Designing a nanobody against a phage protein

The target is a phage protein, possibly a single domain of it: MLFMEQIKLSVCGADIVFEPNQTAYNKLINEMAMDNKVAPANNYLMRIVTPETKEALVDVLKRPGAALQLVSKVNDIYAPELEIEVKN

The starting binder is a nanobody of 124 residues: QVQLQESGGGLVQAGGSLRLSCTTSGRTLGVTLLSWFRQAPGEEREFVGAILKINGRTYYADSVKGRFTISRDNAKNTFYLQMNSLKTEDTAVYYCAADIGSGRPDKAEGYAYWGQGTQVTVSS

A model of the two together, with the target as the first chain:
Amino acid sequence: MLFMEQIKLSVCGADIVFEPNQTAYNKLINEMAMDNKVAPANNYLMRIVTPETKEALVDVLKRPGAALQLVSKVNDIYAPELEIEVKN
Amino acid sequence: QVQLQESGGGLVQAGGSLRLSCTTSGRTLGVTLLSWFRQAPGEEREFVGAILKINGRTYYADSVKGRFTISRDNAKNTFYLQMNSLKTEDTAVYYCAADIGSGRPDKAEGYAYWGQGTQVTVSS
Repeated sequence: MLFMEQIKLSVCGADIVFEPNQTAYNKLINEMAMDNKVAPANNYLMRIVTPETKEALVDVLKRPGAALQLVSKVNDIYAPELEIEVKN
Repeated sequence: QVQLQESGGGLVQAGGSLRLSCTTSGRTLGVTLLSWFRQAPGEEREFVGAILKINGRTYYADSVKGRFTISRDNAKNTFYLQMNSLKTEDTAVYYCAADIGSGRPDKAEGYAYWGQGTQVTVSS
């Protein structure tokens, strides 16, 4: 049995479910650059979407700006900002 | 839509330092690249530098590398331009800008959202 974190979103009236993982997340972070943003975002979402909601994701991704907005929302949940303090 | 507001401009002597702030507000979902541009009188807006929100990577124009640093504070929805070793040719109106994923990142035409600008004047 695999233990997976699910992130369930309602996007423009469609239910889309993602199962992020560290390998996919690290690939997104390493590929994203100033002149290469939309393609890594699309690829990431396609890697982590559940098969059952993949067609819904494909339809939503036809909208301009959808990939970057979805990545932002997924990462707010999957990779939230850590509390980090410097100790002497 | 995202709203941008610059602050921190002023008069400074050559060799000095100045820190500009850009506060973002409104709908920031999908904003990935936050950038600084500058415009001297009679010239086009020139790319200064940028920061990617997702990974914190920074990019700079050759004319400012080593002297300018971009950073951000997500808790304050603010990103900064630290300008050191200022020269008279750095005199300009400085603008912050935000994109939503397309266009040329080093060209003003690639940005949908702009602040109103803050004047930086470097005296000799």

The site on the target includes helical surfaces around L28 and I29 and from L68 to D76, a loop from M32 to N36 followed by K37, and another loop around E81. Both chains are numbered sequentially, without an antibody scheme. All structures and outcomes here come from comparing predicted complexes, and none is measured. The working design is the best so far, beginning with the starting nanobody.

1. If T32->Y in CDR1 is tested with P105->G and D106->Y in CDR3, the design is predicted to come out ahead of the start. T32 lies against target K37 and L68, whereas tyrosine spans target M32 and L68 and hydrogen-bonds to the target backbone at L68 and S72. G105 trades proline's contact with target M34 for a backbone bond to target D35, and Y106 newly reaches both. Any of these may contribute, and all three mutations are kept.

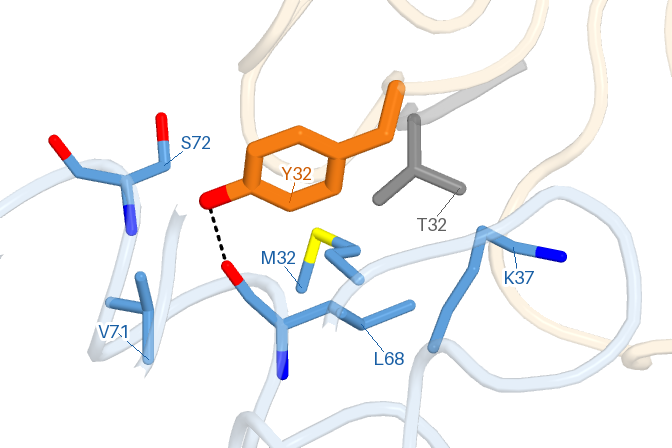
T32->Y beside target M32, K37, L68 and S72, with the old side chain gray, the new one orange and target residues blue. Here and below, any dashes link polar atoms that lie close in one sampled model; the text goes by what most predictions agree on, which may be fewer bonds.

2. In the event of G30->R in CDR1 with I54->F and R57->V in CDR2, predicted affinity will probably decrease sharply. In the working design, I54 nestles among target L28, I29 and M32, and R57 bonds to the backbone of target M32. The variant cannot be placed reliably, so crowding or a lost bond is only a guess. The mutations are dropped.

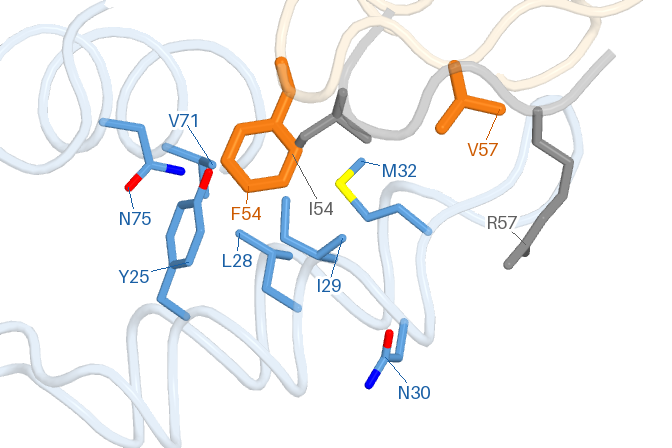
I54->F and R57->V near target L28, I29, N30 and M32.

3. As a result of L29->I, A50->G and R104->L, one in each CDR, predicted affinity is lost. L29 rests on target Q69 and S72, while isoleucine, branching nearer the backbone, only grazes target S72 and D76. The other mutations remove faint contacts with target M34 and D35. Looser packing is a plausible cause, and the working design stands.

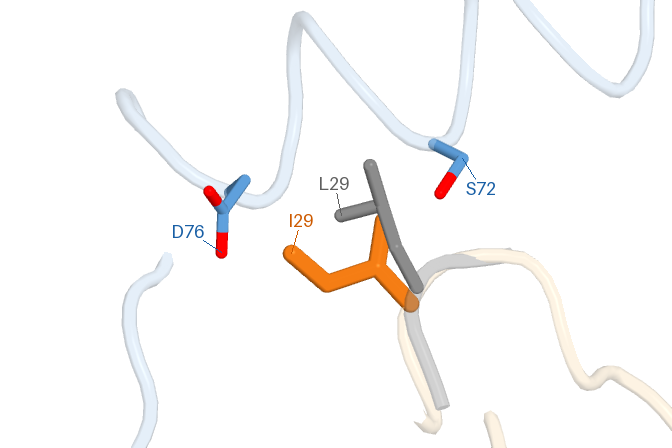
L29->I near target S72 and D76, with the old binder laid onto the new pose.

4. The modelled grip of the variant with T28->L and L29->S in CDR1 and S102->V and G110->A in CDR3 tightens greatly. Serine replaces leucine's nonpolar contact with hydrogen bonds to target S72 and D76, a natural match for a polar helix face. The other mutated residues make no steady contact, making S29 the likeliest contributor, though it is not isolated. Elsewhere, binder R72 gains a salt bridge to target E81 as binder D99 loses one to target K37. All four mutations carry forward.

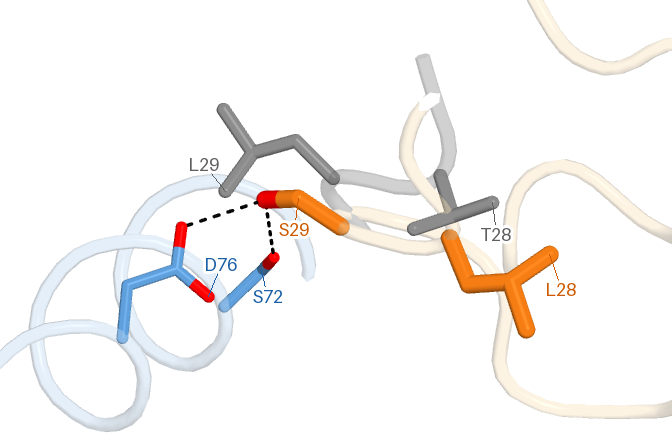
L29->S and T28->L with target S72 and D76, the old binder superposed on the new pose.

5. In terms of predicted binding, Y59->M in CDR2 with G101->M in CDR3 makes the binder far inferior to the working design. Y59 covers target A33 and M34 and bonds to the latter's backbone, while G101 sits close to target K37 and L68. No trustworthy pose emerges, so losing the ring and hydroxyl, or adding bulk at 101, remain conjectures. Neither mutation is kept.

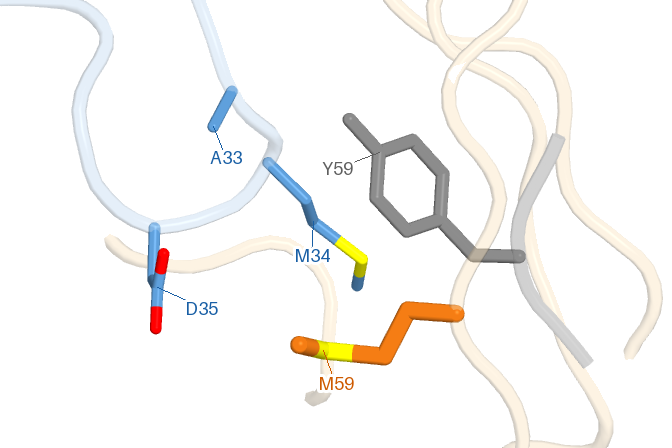
Y59->M beside target A33, M34 and D35.

6. The binder with S29->E, R104->K and G105->P is a weaker predicted hit than the working design. Glutamate gives up serine's hydrogen bonds and brings a negative charge near target D76, which probably repels it. In CDR3, K104 loses a marginal contact with target D35, and proline again meets target M34. This design is set aside.

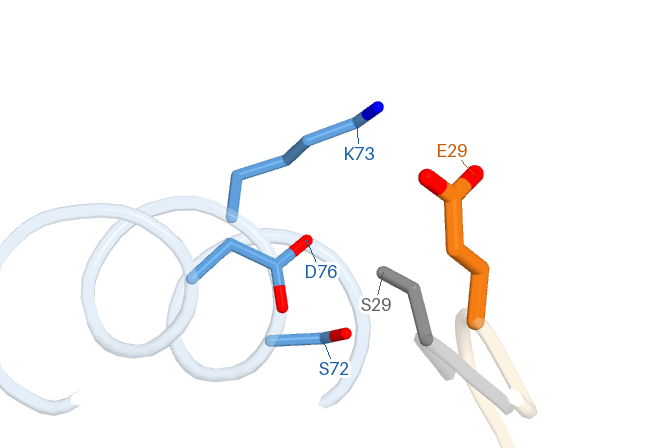
S29->E beside target S72, K73 and D76.

7. If G30->T and V102->Y are tested, the design is expected to fall far behind the working design. The backbone of G30 bonds to target S72, but threonine hardly reaches that residue, and neighbouring binder S29 loses its bond there too. Y102 finds a new contact on target G65, apparently too little to offset a disturbed CDR1. Both mutations are discarded.

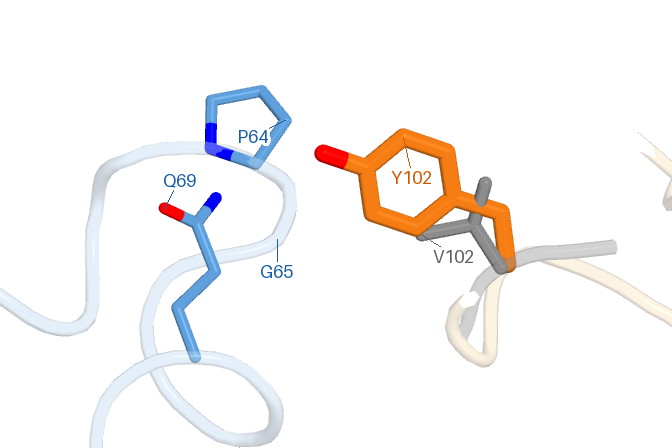
V102->Y near target P64, G65 and Q69.

8. In the event of Y32->F, I54->L and V102->T, computed affinity decreases steeply. Phenylalanine still meets target M32 and L68, but lacks the hydroxyl and loses both the bond to the target L68 backbone and contact with target K37. L54 keeps isoleucine's partners, and position 102 stays off the target. This points to the hydroxyl without isolating it. The working design is unchanged.

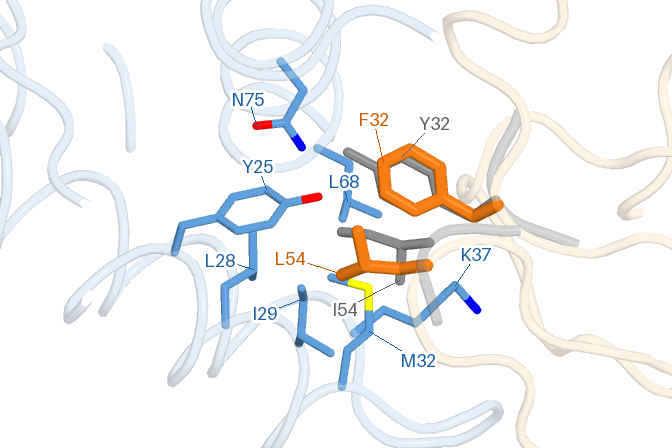
Y32->F and I54->L among target L28, I29, M32, K37 and L68.

9. As a result of I54->W and Y106->N, much predicted affinity is lost. Tryptophan keeps target L28 and I29 but leaves target M32 for V71 and N75, and binder S29 loses its bond to target S72. The large ring may be shifting the binder. Position 106 makes only glancing contact before and after. Neither mutation is retained.

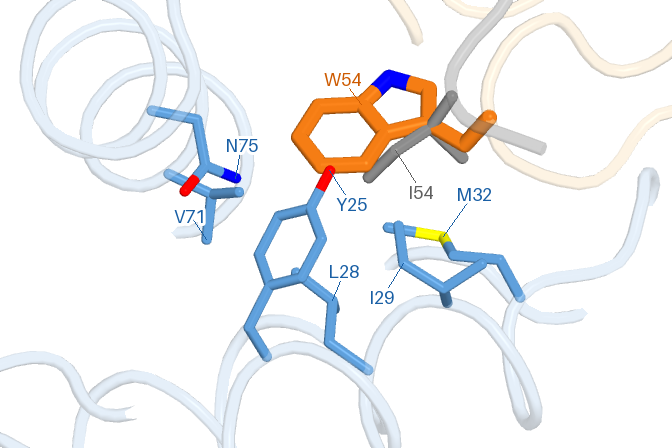
I54->W among target L28, I29, M32, V71 and N75.

10. The modelled grip of the variant with S29->L, Y32->T, R104->K and G105->P loosens greatly. Positions 29, 32 and 105 return to their starting residues and packing, while K104 stays clear of the target. CDR1 thereby forfeits its hydrogen bonds to target L68, S72 and D76, and binder R27 approaches the like-charged target K73. Packing seems a poor substitute for those bonds, and the design is dropped.

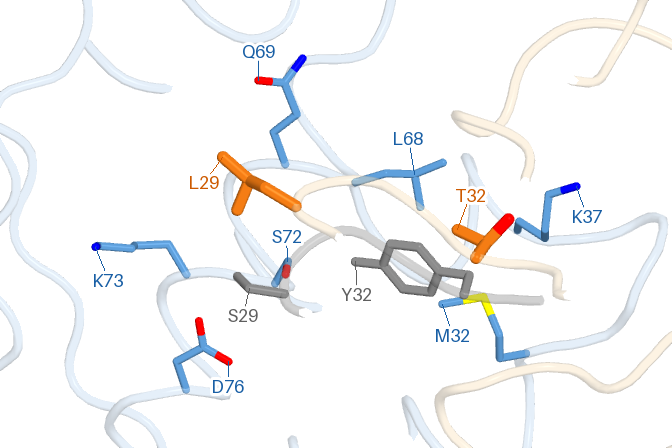
Y32->T and S29->L with target M32, K37, L68, S72 and D76.

11. In terms of predicted binding, R27->N in CDR1 with I100->R in CDR3 makes the binder superior to the working design. R27 only brushes target D76, and neither new residue holds a steady contact. Binder Y32 regains its bond to the backbone of target S72, but direct contacts of the mutated residues do not explain the gain. Both mutations join the working design.

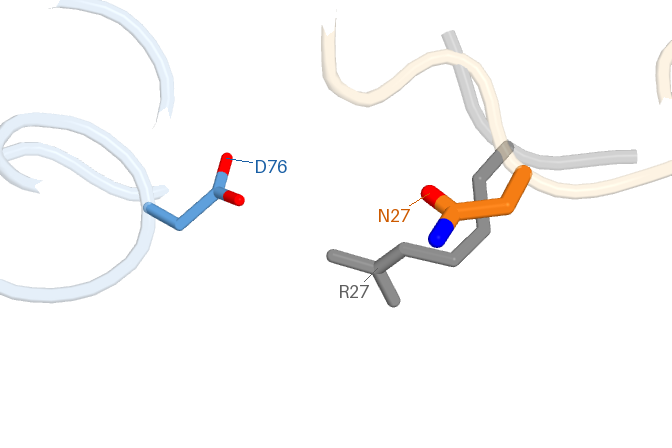
R27->N with target D76.

12. The binder with S29->F, L33->I and Y106->D is a far weaker predicted hit. Phenylalanine leans on target S72 and K73 but cannot supply serine's hydrogen bonds, and binder G30 loses its bond to target S72. In the same loop, position 33 moves from target M34 to K37, while 106 remains peripheral. The lost bonds are a likely cause, and the working design stays.

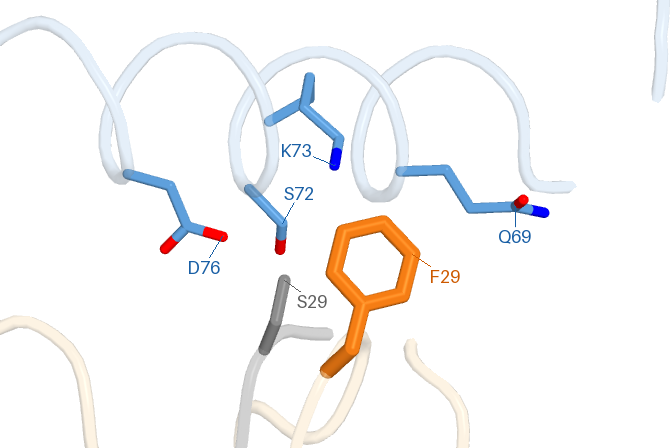
S29->F beside target Q69, S72, K73 and D76.

13. If G103->S and R104->S in CDR3 are tested, the design is expected to come out about level with the working design. The old residues scarcely engage the target. Now the backbones of binder V102 and S103 bond to target K37, and S104 skims target M34 and K37. Added contacts need not bring a net gain, and this design is not adopted.

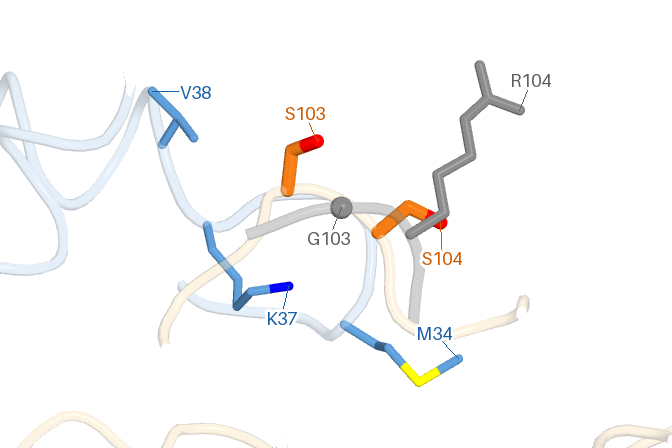
G103->S and R104->S near target M34, K37 and V38.

14. In the event of Y32->D, L33->G and G101->E, affinity is expected to decrease greatly. D32 forms a salt bridge with target K37, and E101 bonds to the backbone of target G65. However, tyrosine's hold on target M32 and L68 disappears, G33 leaves target M34, and binder S29 and G30 lose their hydrogen bonds. The new charge pair apparently cannot repay these losses, so nothing is kept.

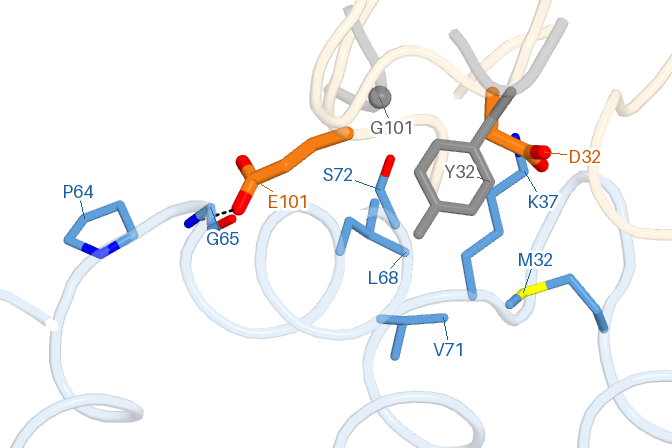
Y32->D and G101->E with target M32, K37, G65, L68 and S72.

15. As a result of S29->F, L33->I, L34->N and G101->S, a large amount of predicted affinity is lost. F29 again exchanges hydrogen bonds for nonpolar contact with the helix, and binder R72 loses its salt bridge to target E81. I33 keeps target M34, S101 settles against target L68, and binder position 34 stays out of contact. Phenylalanine is a suspect, but L33->I accompanies it both times. The working design stands.

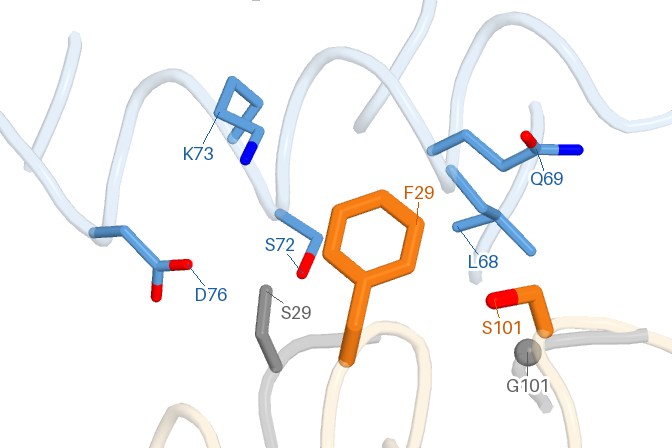
S29->F and G101->S with target L68, Q69, S72, K73 and D76.

16. The modelled grip of the variant with R57->Q and G105->D loosens. Arginine bonds to the target backbone at N30 and M32, which the shorter glutamine no longer reaches. D105 gains firmer contact with target M34 and a salt bridge to target K37, seemingly not enough in exchange. Both mutations are dropped.

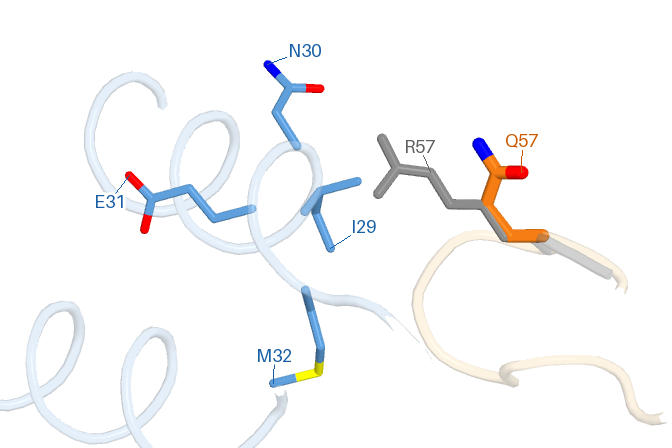
R57->Q near target I29, N30, E31 and M32.

17. In terms of predicted binding, G103->S, R104->S and A108->E make the binder superior to the working design. Where contact was faint, the binder backbone from S103 to G105 now bonds to target K37, and S104 also bonds to the target backbone at K37 and V38. Only A108->E separates this from design 13, yet it makes no steady contact, so it may act by shaping CDR3. All three mutations are kept.

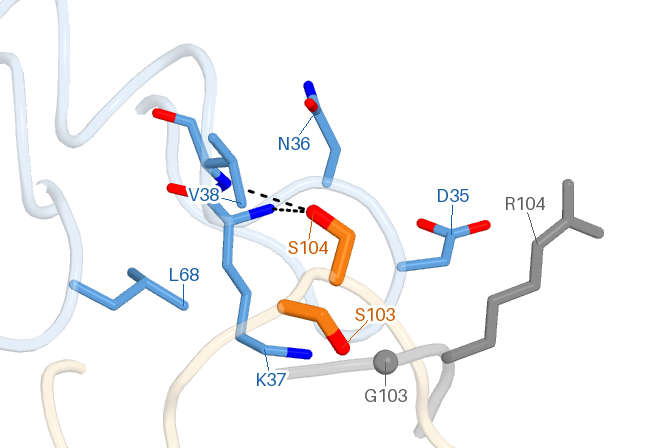
R104->S and G103->S near target D35, N36, K37 and V38, with the old binder overlaid on the new pose.

Design 17 is the best overall, with a confidently modelled interface and predicted binding far better than the start: QVQLQESGGGLVQAGGSLRLSCTTSGNLSGVYLLSWFRQAPGEEREFVGAILKINGRTYYADSVKGRFTISRDNAKNTFYLQMNSLKTEDTAVYYCAADRGVSSGYKEEAYAYWGQGTQVTVSS

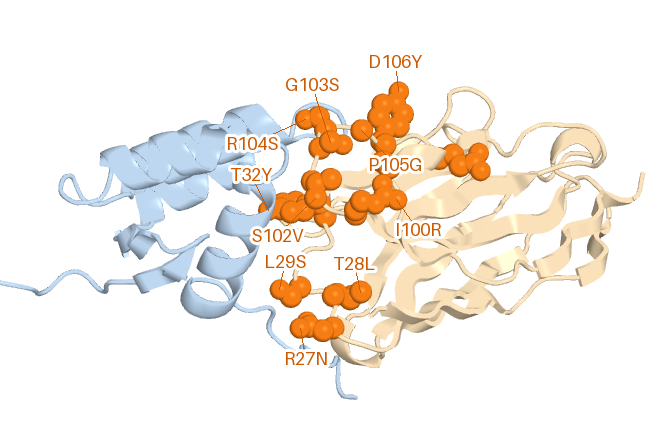
The whole final complex, with the target pale blue, the binder pale orange and side chains that differ from the start as orange spheres.

The predictions favor a binder that combines hydrophobic contact with hydrogen bonds, often to the target backbone, although grouped mutations leave most individual roles inferred. In CDR1, they favor a small hydroxyl-bearing residue at 29 facing target S72 and D76, glycine at 30, tyrosine at 32 bridging target M32 and L68, and leucine at 33 against target M34. In CDR2, they favor isoleucine at 54 on the patch of target L28, I29 and M32, with N55, R57 and Y59 bonding to the nearby target backbone. In CDR3, they favor small residues at 103 to 105 around target K37, with the serines paying off in the company of E108. Designs fare worse with an acidic or bulky nonpolar residue at 29, a replacement for tyrosine at 32 or 59, an aromatic ring at 54, or a shorter side chain at 57. New salt bridges to target K37 do not rescue designs that give up these anchors.